The target was a cupin type-2 domain-containing protein from Nitrobacteraceae.

Target sequence: MQKLFLTSIIAMLISSAHAQGITRDELKRADLTGKDMDVIVTIVTVLPGENLPRHIHPGEEVVYVLDGAMLELPDGSQRQFPTGAATINIRNVPHAEFKVAGDKALKMLTVHIVDKGKPVTEVVK

Starting antibody Fv, numbered sequentially along each chain: VH: QVQLVQSGAEVKKPGASVKVSCKAFGYTFTDYLIHWVRQAPGQGLEWVGWIRASSGKTKYAQKFQGRVTMTRDTSISTAYMELSRLRSDDTAVYYCARGKVKKAGSGFDVWGQGTMVTVSS VL: DIQMTQSPSSVSASVGDRVTIACRASQDVGGFLNWYQQRPGKAPQLLIYAADNLQSGVPSRFSGSGSGTDFTLTINSLQPEDFATYYCQQTYFSPLTFGGGTKLEIK

This is the structural model for those sequences.
């Protein structure tokens, strides 16, 4: 059950540097050797009350949870997204929207391995 | 005995509002969500939204946003759904259904008997 | 919105038969797929939650399988009381959406 929950949450986290209450602190960026792709390392923080919409990205996303938080899922249930969880989100697979519930921010280390010249994150509906 | 009991059938004219009640029995009302689902005659099921009984927090399907209001009264273990600016294609049976807060993907395990709402001039 | 496509739309079968009903999601919904039974004139009842978990009180002749986009409900050894319409539901994305239903008729 935790695996389904974790996979859903992680896919949504790179939609915009301009969203209020979501910050993205890019730490490193490089070309992927031998491919027309970027490798981007980011610290993502999501404040309580923020909604993260459903989205995709043009490559893989690796996520490690630095500070966990309670999340509200589309069906209204709530689950702890635990500190220390890790996952890999697959190219172009849409993942669930969620809201950060409670009083703690969600903080993650992310690595994106994505096609050059495309948005790192594309909101889908 | 866990059950949800809904208010009786309603007949309304276009432009009116309807408020359907859903009273919970046999469980701790504030531990659960109440979902609302409708079914037009001869048709399938359509999710309207949910309310969290403990907090009153709601989420609505976008197509109903601005026309639906879900509320609850925890003192009588009752949830309500009000739909405004009714039109003929709102004619349906409206169900309330219980969902779990602490287990994602657990489905709607208890349903009310349904309330027929007919919108006709 | 996630489109849930059920097939077949209707099926006729005899008592004792094995029937399978398919549900396809337009996007990957993981294991967030439920099955409901609706007898004529009655509210739906939960059969299977989270793709393959049998709800308490549901006969063991019902089972669910699948993940991602392709899901199946199986009824082994049909009984007369299984005459009903069956719906799948995804709960992974908002809005929560149901399939169009499969009407099962017992000959």
């Amino acid at each position: 059950m935790q695996k389904l929950f974790l996979t859903s949450i992680i896919a949504m986290l790179i939609s915009s540097a301009h969203a209020q209450g979501i910050t993205r602190d890019e730490l490193k960026r490089a070309d992927l050797t031998g491919k027309d792709m970027d490798v981007i390392v980011t610290i993502v923080t999501v404040l309580p009350g923020e909604n993260l919409p459903r989205h995709i990205h043009p490559g893989e996303e690796v996520v490690y949870v630095l500070d966990g938080a309670m999340l509200e899922l589309p069906d209204g249930s709530q689950r702890q997204f635990p500190t220390g969880a890790a996952t890999i989100n697959i190219r172009n697979v849409p993942h669930a929207e969620f809201k950060v519930a409670g009083d703690k921010a969600l903080k993650m280390l992310t690595v994106h391995i994505v096609d050059k010249g495309k948005p790192v994150t594309e909101v889908v509906k | 005995q866990v059950q949800l009991v809904q208010s009786g059938a309603e007949v309304k004219k276009p432009g009116a509002s309807v408020k359907v009640s859903c009273k919970a029995f046999g469980y701790t009302f504030t531990d659960y969500l109440i979902h609302w689902v409708r079914q037009a005659p001869g048709q399938g099921l359509e999710w309207v939204g949910w309310i969290r009984a403990s907090s009153g927090k709601t989420k609505y399907a976008q197509k109903f946003q601005g026309r639906v209001t879900m509320t609850r009264d925890t003192s009588i273990s009752t949830a309500y759904m009000e739909l405004s600016r009714l039109r003929s294609d709102d004619t349906a049976v409206y169900y309330c259904a219980r969902g779990k807060v602490k287990k994602a993907g657990s489905g709607f395990d208890v349903w009310g008997q349904g309330t027929m709402v007919t919108v006709s001039s | 919105d996630i489109q849930m496509t059920q097939s077949p739309s209707s099926v006729s079968a005899s008592v004792g038969d094995r029937v399978t009903i398919a549900c396809r999601a337009s996007q990957d919904v993981g294991g967030f797929l439920n099955w409901y039974q609706q007898r004529p004139g009655k509210a739906p009842q939960l059969l299977i939650y989270a793709a393959d978990n049998l709800q308490s009180g549901v006969p063991s002749r019902f089972s669910g399988s699948g993940s991602g986009t392709d899901f199946t409900l199986t009824i082994n050894s049909l009984q007369p009381e299984d005459f009903a319409t069956y719906y799948c539901q995804q709960t992974y994305f908002s809005p929560l959406t149901f399939g169009g239903g499969t009407k099962l008729e017992i000959k």

The structures and binding effects described here, however plausible, were computed rather than measured.

## Mutant 1

Heavy-chain Leu33→Asp was paired with light-chain Thr91→Ala. The leucine, in CDR-H1, rested against target Gly76, while the threonine, in CDR-L3, only grazed target Pro74 and Asp75.

The pair was predicted to be a severe setback, and the starting design remained the incumbent. No reliable pose emerged. A carboxylate near target Asp75 may have been repelled, though neither substitution was tested alone.

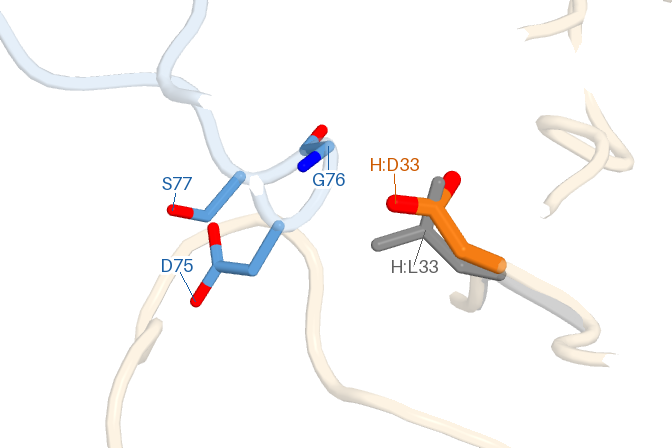
Heavy-chain Leu33→Asp is overlaid on the earlier pose beside target Asp75, Gly76 and Ser77, with the old side chain gray, the new one orange and the target blue. Dashes in these pictures mark polar contacts in a single prediction; the text goes by what most predictions agree on, which may be fewer bonds.

## Mutant 2

Heavy-chain Leu33→His came with heavy-chain Trp50→Ser. Both original residues touched target Gly76, and the CDR-H2 tryptophan also covered target Glu72 and Asp75 and hydrogen-bonded to the Pro74 backbone.

Judged against the incumbent, the modelled hold on the target was far looser. The antibody could not be placed with confidence, plausibly because serine was too small to replace the indole surface, although the histidine may have contributed.

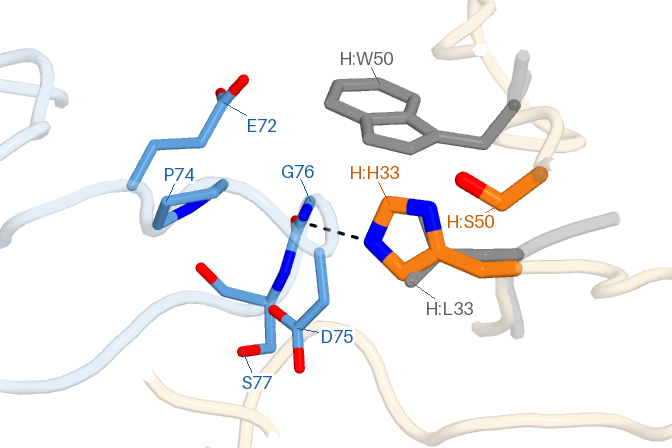
Heavy-chain Trp50→Ser and Leu33→His are shown with target Glu72 and Pro74 through Ser77.

## Mutant 3

Heavy-chain Arg52→His was combined with light-chain Phe93→Ile. The CDR-H2 arginine formed a salt bridge with target Glu72 and a hydrogen bond to the Gly76 backbone. The CDR-L3 phenylalanine lay against target Arg54, Pro94 and Ala96.

The predicted complex was looser than the incumbent's. Histidine kept the backbone bond and touched target Gln78 but lost the salt bridge, while isoleucine packed only against target Arg54. Light-chain Gln27 and Ser94 also let go of target Pro94 and Glu97, respectively, so the cost could have arisen on either chain.

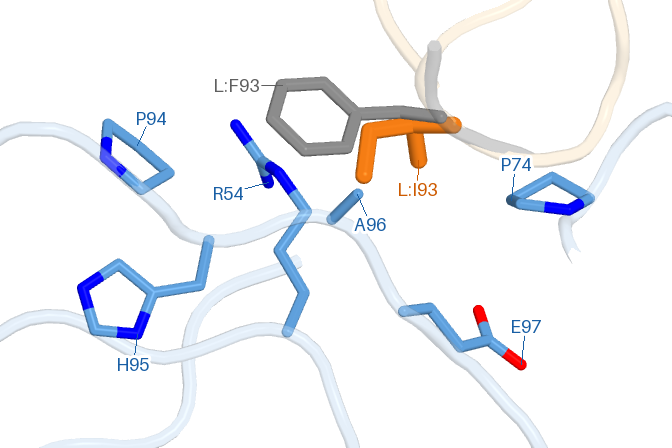
Light-chain Phe93→Ile is shown among target Arg54, Pro94, Ala96 and Glu97.

## Mutant 4

Heavy-chain Arg52→Asn and light-chain Phe93→Met replaced the same residues, the partner of target Glu72 and the ring beside target Arg54 and Pro94.

The computed verdict was strongly unfavorable, with no trustworthy pose to inspect. A short, neutral asparagine could not have preserved the salt bridge, but its share of the damage remained unknown.

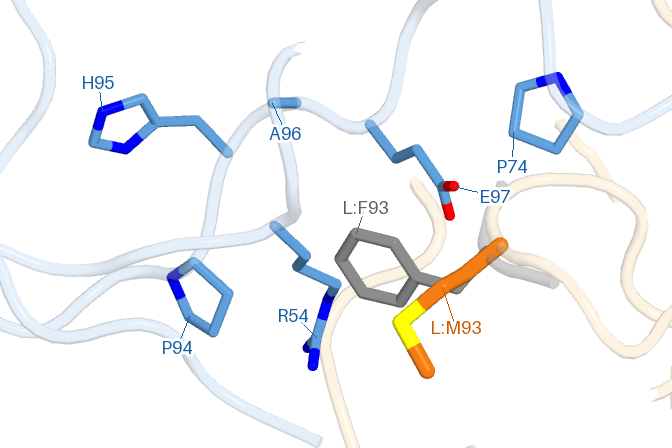
Light-chain Phe93→Met is shown near target Arg54, Pro94 and Ala96.

## Mutant 5

Light-chain Phe93→Gly, made alone, removed the side chain that met target Arg54, Pro94 and Ala96.

This mutant was the stronger predicted binder and became the incumbent. Glycine itself made little contact, but light-chain Ile2 now reached target Arg54, and light-chain Gln27 left target Pro94 to hydrogen-bond with Arg54 and the Lys125 backbone. Removing the ring apparently let these neighbors settle against the target, outweighing a lost salt bridge between heavy-chain Lys59 and target Glu97.

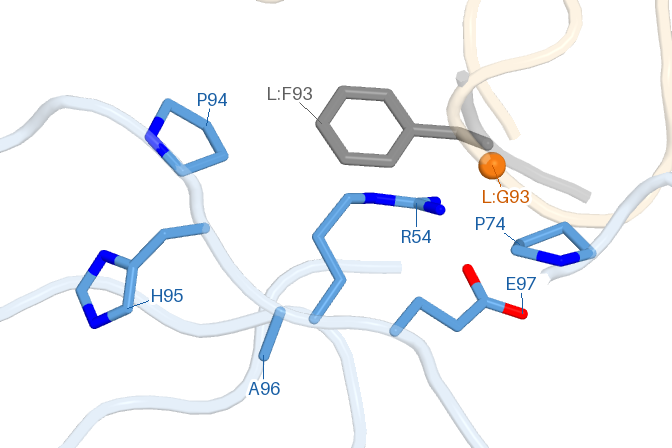
Light-chain Phe93→Gly is shown with target Arg54, Pro74, Pro94 and Glu97.

## Mutant 6

Heavy-chain Trp50→Asn accompanied light-chain Gln27→Trp. The original tryptophan covered the target turn around Asp75, and the CDR-L1 glutamine bonded to target Arg54 and Lys125.

With both introduced into the incumbent, predicted binding was greatly weakened. Asparagine bonded to the target Asp75 backbone, and the new tryptophan leaned on target Arg54 and Pro94. The pose shifted, however, separating heavy-chain His35 from target Asp75 and moving heavy-chain Leu33 from target Gly76 to Ser77. The new contacts probably could not repay the disturbed fit around the turn.

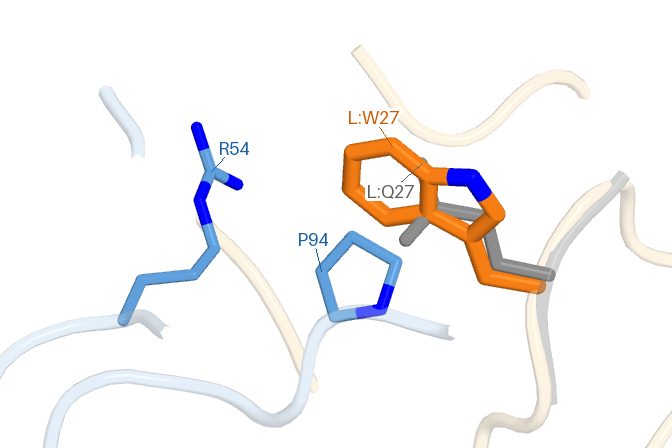
Light-chain Gln27→Trp is shown beside target Arg54 and Pro94, with the old binder overlaid on the new pose.

## Mutant 7

Heavy-chain Trp50→Lys exchanged the indole spanning target Glu72, Asp75 and Gly76 for a flexible cation.

The substitution was predicted to be a major setback and gave no dependable pose. Although lysine complemented the nearby acids, charge seemed a poor replacement for the ring's broad packing and its bond to the target Pro74 backbone.

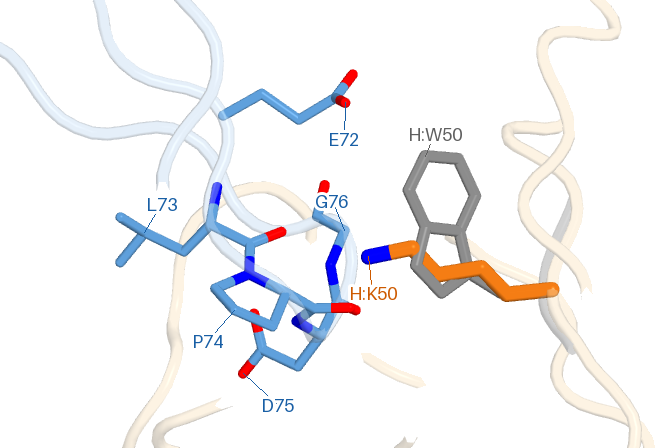
Heavy-chain Trp50→Lys is overlaid on the earlier pose beside target Glu72 through Gly76.

## Mutant 8

Heavy-chain His35→Asp altered a CDR-H1 residue that pressed against target Asp75 and hydrogen-bonded to its backbone.

The computed grip was much looser than the incumbent's, and the binding geometry was left uncertain. Aspartate probably forfeited the hydrogen bond while setting one negative charge against another.

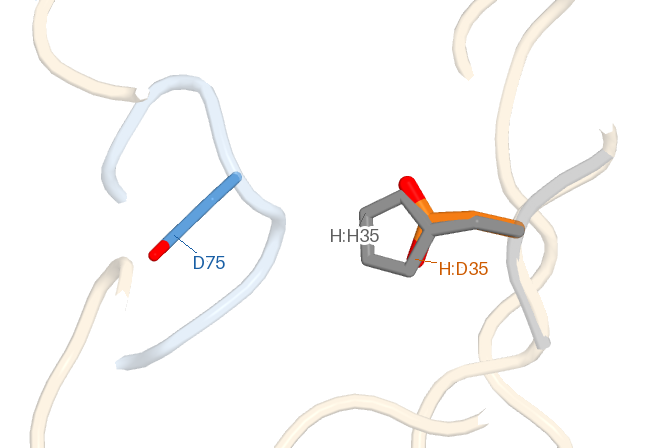
Heavy-chain His35→Asp is overlaid on the earlier pose next to target Asp75.

## Mutant 9

Light-chain Gln27→Asp replaced the amide that bonded to target Arg54 and the Lys125 backbone.

The resulting complex was expected to be looser. Aspartate formed a salt bridge with target Arg54, as did heavy-chain Lys57 with target Glu72. Yet the bond to target Lys125 disappeared, along with that between light-chain Ser94 and target Glu97. Glutamine's reach and ability to donate hydrogen bonds may have mattered more than charge pairing.

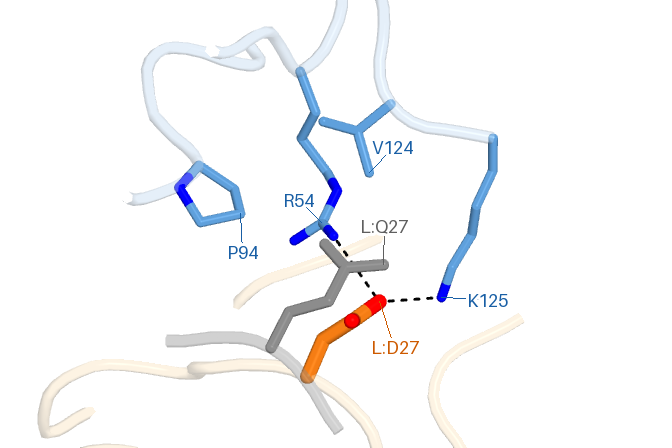
Light-chain Gln27→Asp is shown with target Arg54, Pro94, Val124 and Lys125.

## Mutant 10

Heavy-chain Val101→Thr was joined by light-chain Ser94→Arg. The CDR-H3 valine touched target Gln78 and paired with it backbone to backbone, while the serine's backbone bonded to target Glu97.

The prediction for binding was unfavorable. Threonine kept the backbone pairing but lost the packing, and arginine traded the backbone bond for a salt bridge to target Glu97. Light-chain Gln27 also released target Lys125. Again, added charge pairing apparently failed to cover the losses.

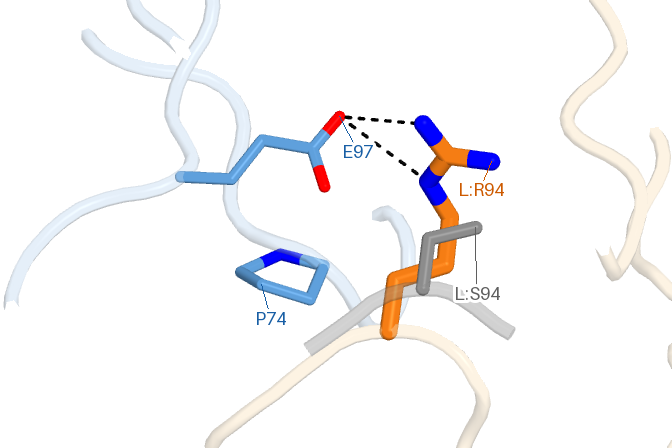
Light-chain Ser94→Arg is shown beside target Pro74 and Glu97.

## Mutant 11

Heavy-chain Trp50→Arg was made with the reversion light-chain Gly93→Phe. The tryptophan lay across the target's Asp75 turn, whereas the glycine merely brushed target Arg54, Pro74 and Glu97.

This mutant was modelled as a weaker binder than the incumbent. Arginine formed a salt bridge with target Glu72 and touched Asp75, but lacked the Pro74 bond and Gly76 packing. Phenylalanine regained its old patch as light-chain Ile2 lost target Arg54. Given the earlier single substitutions, both changes plausibly hurt.

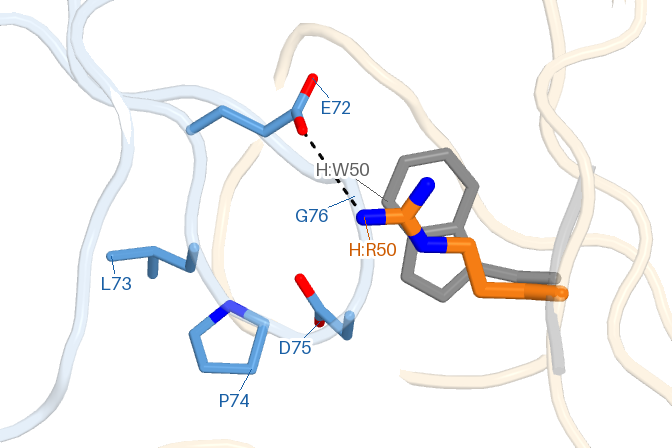
Heavy-chain Trp50→Arg is shown against target Glu72 through Gly76.

## Mutant 12

Light-chain Phe32→Leu came with light-chain Gly93→Trp. The CDR-L1 phenylalanine had no persistent target contact, and the glycine only skimmed the surface near target Arg54.

Introducing the pair weakened predicted binding. Leucine found no steady partner, while tryptophan settled on target Arg54 and Pro94. Light-chain Ile2, Gln27 and Tyr92 lost contacts with target Arg54, Lys125 and Pro94, respectively, again suggesting that a large ring here displaced useful neighbors.

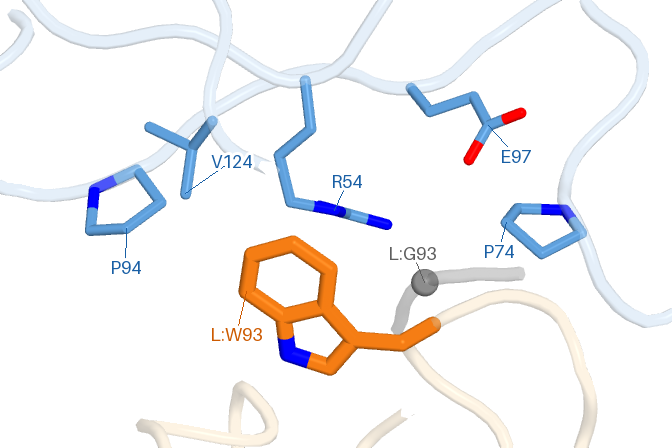
Light-chain Gly93→Trp is shown with target Arg54, Pro94 and Glu97.

## Mutant 13

Heavy-chain Ala104→Pro was paired with light-chain Gly30→Arg. The CDR-H3 alanine scarcely reached target Leu73, Asp75 and Ser77, and the CDR-L1 glycine had no stable contact.

The pair was a predicted improvement and was carried forward. Proline nestled against target Leu73, Ser77 and Arg79, and arginine hydrogen-bonded to the target Pro94 backbone. Either could have helped by engaging an underused position, and proline may also have stiffened its loop.

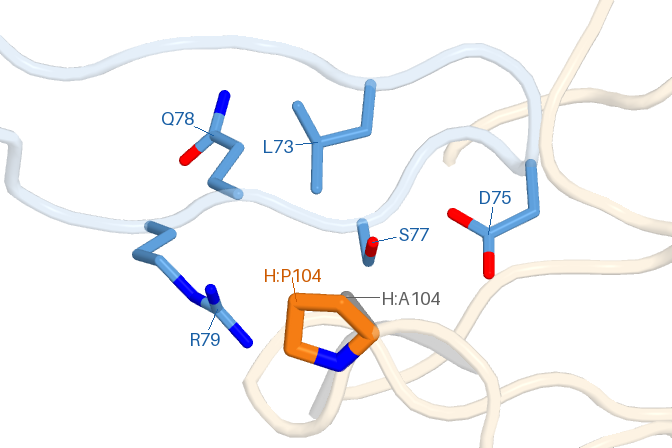
Heavy-chain Ala104→Pro is shown near target Leu73, Ser77 and Arg79.

## Mutant 14

Heavy-chain Lys57→His and heavy-chain Lys100→His were made together. Lys57, in CDR-H2, touched target Glu72 but sat near the like charge of target Lys99. Lys100, in CDR-H3, only grazed target Ser77.

Against the incumbent, the computed hold was firmer, and both substitutions were kept. Heavy-chain His57 hydrogen-bonded to target Glu72 and Lys99, while heavy-chain His100 stayed peripheral. Relief of charge repulsion was a plausible reason, though the substitutions were never separated.

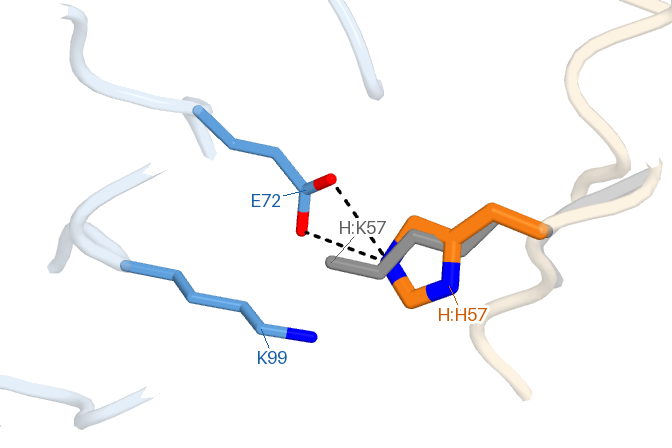
Heavy-chain Lys57→His is shown with target Glu72 and Lys99.

## The final design

Mutant 14 was the best overall, predicted to bind far better than the start. It carried heavy-chain Lys57→His, Lys100→His and Ala104→Pro, with light-chain Gly30→Arg and Phe93→Gly.

Final sequence: VH: QVQLVQSGAEVKKPGASVKVSCKAFGYTFTDYLIHWVRQAPGQGLEWVGWIRASSGHTKYAQKFQGRVTMTRDTSISTAYMELSRLRSDDTAVYYCARGHVKKPGSGFDVWGQGTMVTVSS VL: DIQMTQSPSSVSASVGDRVTIACRASQDVRGFLNWYQQRPGKAPQLLIYAADNLQSGVPSRFSGSGSGTDFTLTINSLQPEDFATYYCQQTYGSPLTFGGGTKLEIK

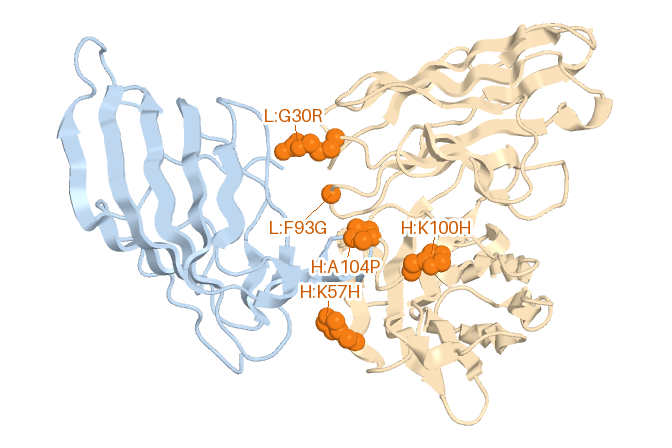
The whole final complex is shown with the target pale blue, the binder pale orange and the substituted side chains as orange spheres.

In the confidently modelled final interface, the target's Glu72 to Gln78 stretch was central. Around it, the predictions favored heavy-chain residues offering a broad indole at 50, a hydrogen-bonding histidine at 35 and, on less direct evidence, a hydrophobe at 33 and arginine at 52. Heavy-chain Val101 and Gly105 supplied backbone bonds, heavy-chain Pro104 and light-chain Leu96 added nonpolar packing, and heavy-chain His57 suited the mixed charges of target Glu72 and Lys99.

Near target Arg54, Pro94 and Lys125, the predictions favored light-chain glycine at 93, glutamine at 27 and possibly arginine at 30, with light-chain Ser94 holding target Glu97 through its backbone. They argued against acids facing target Asp75, replacement of heavy-chain Trp50, bulk at light-chain 93, and salt bridges bought at the expense of existing backbone hydrogen bonds.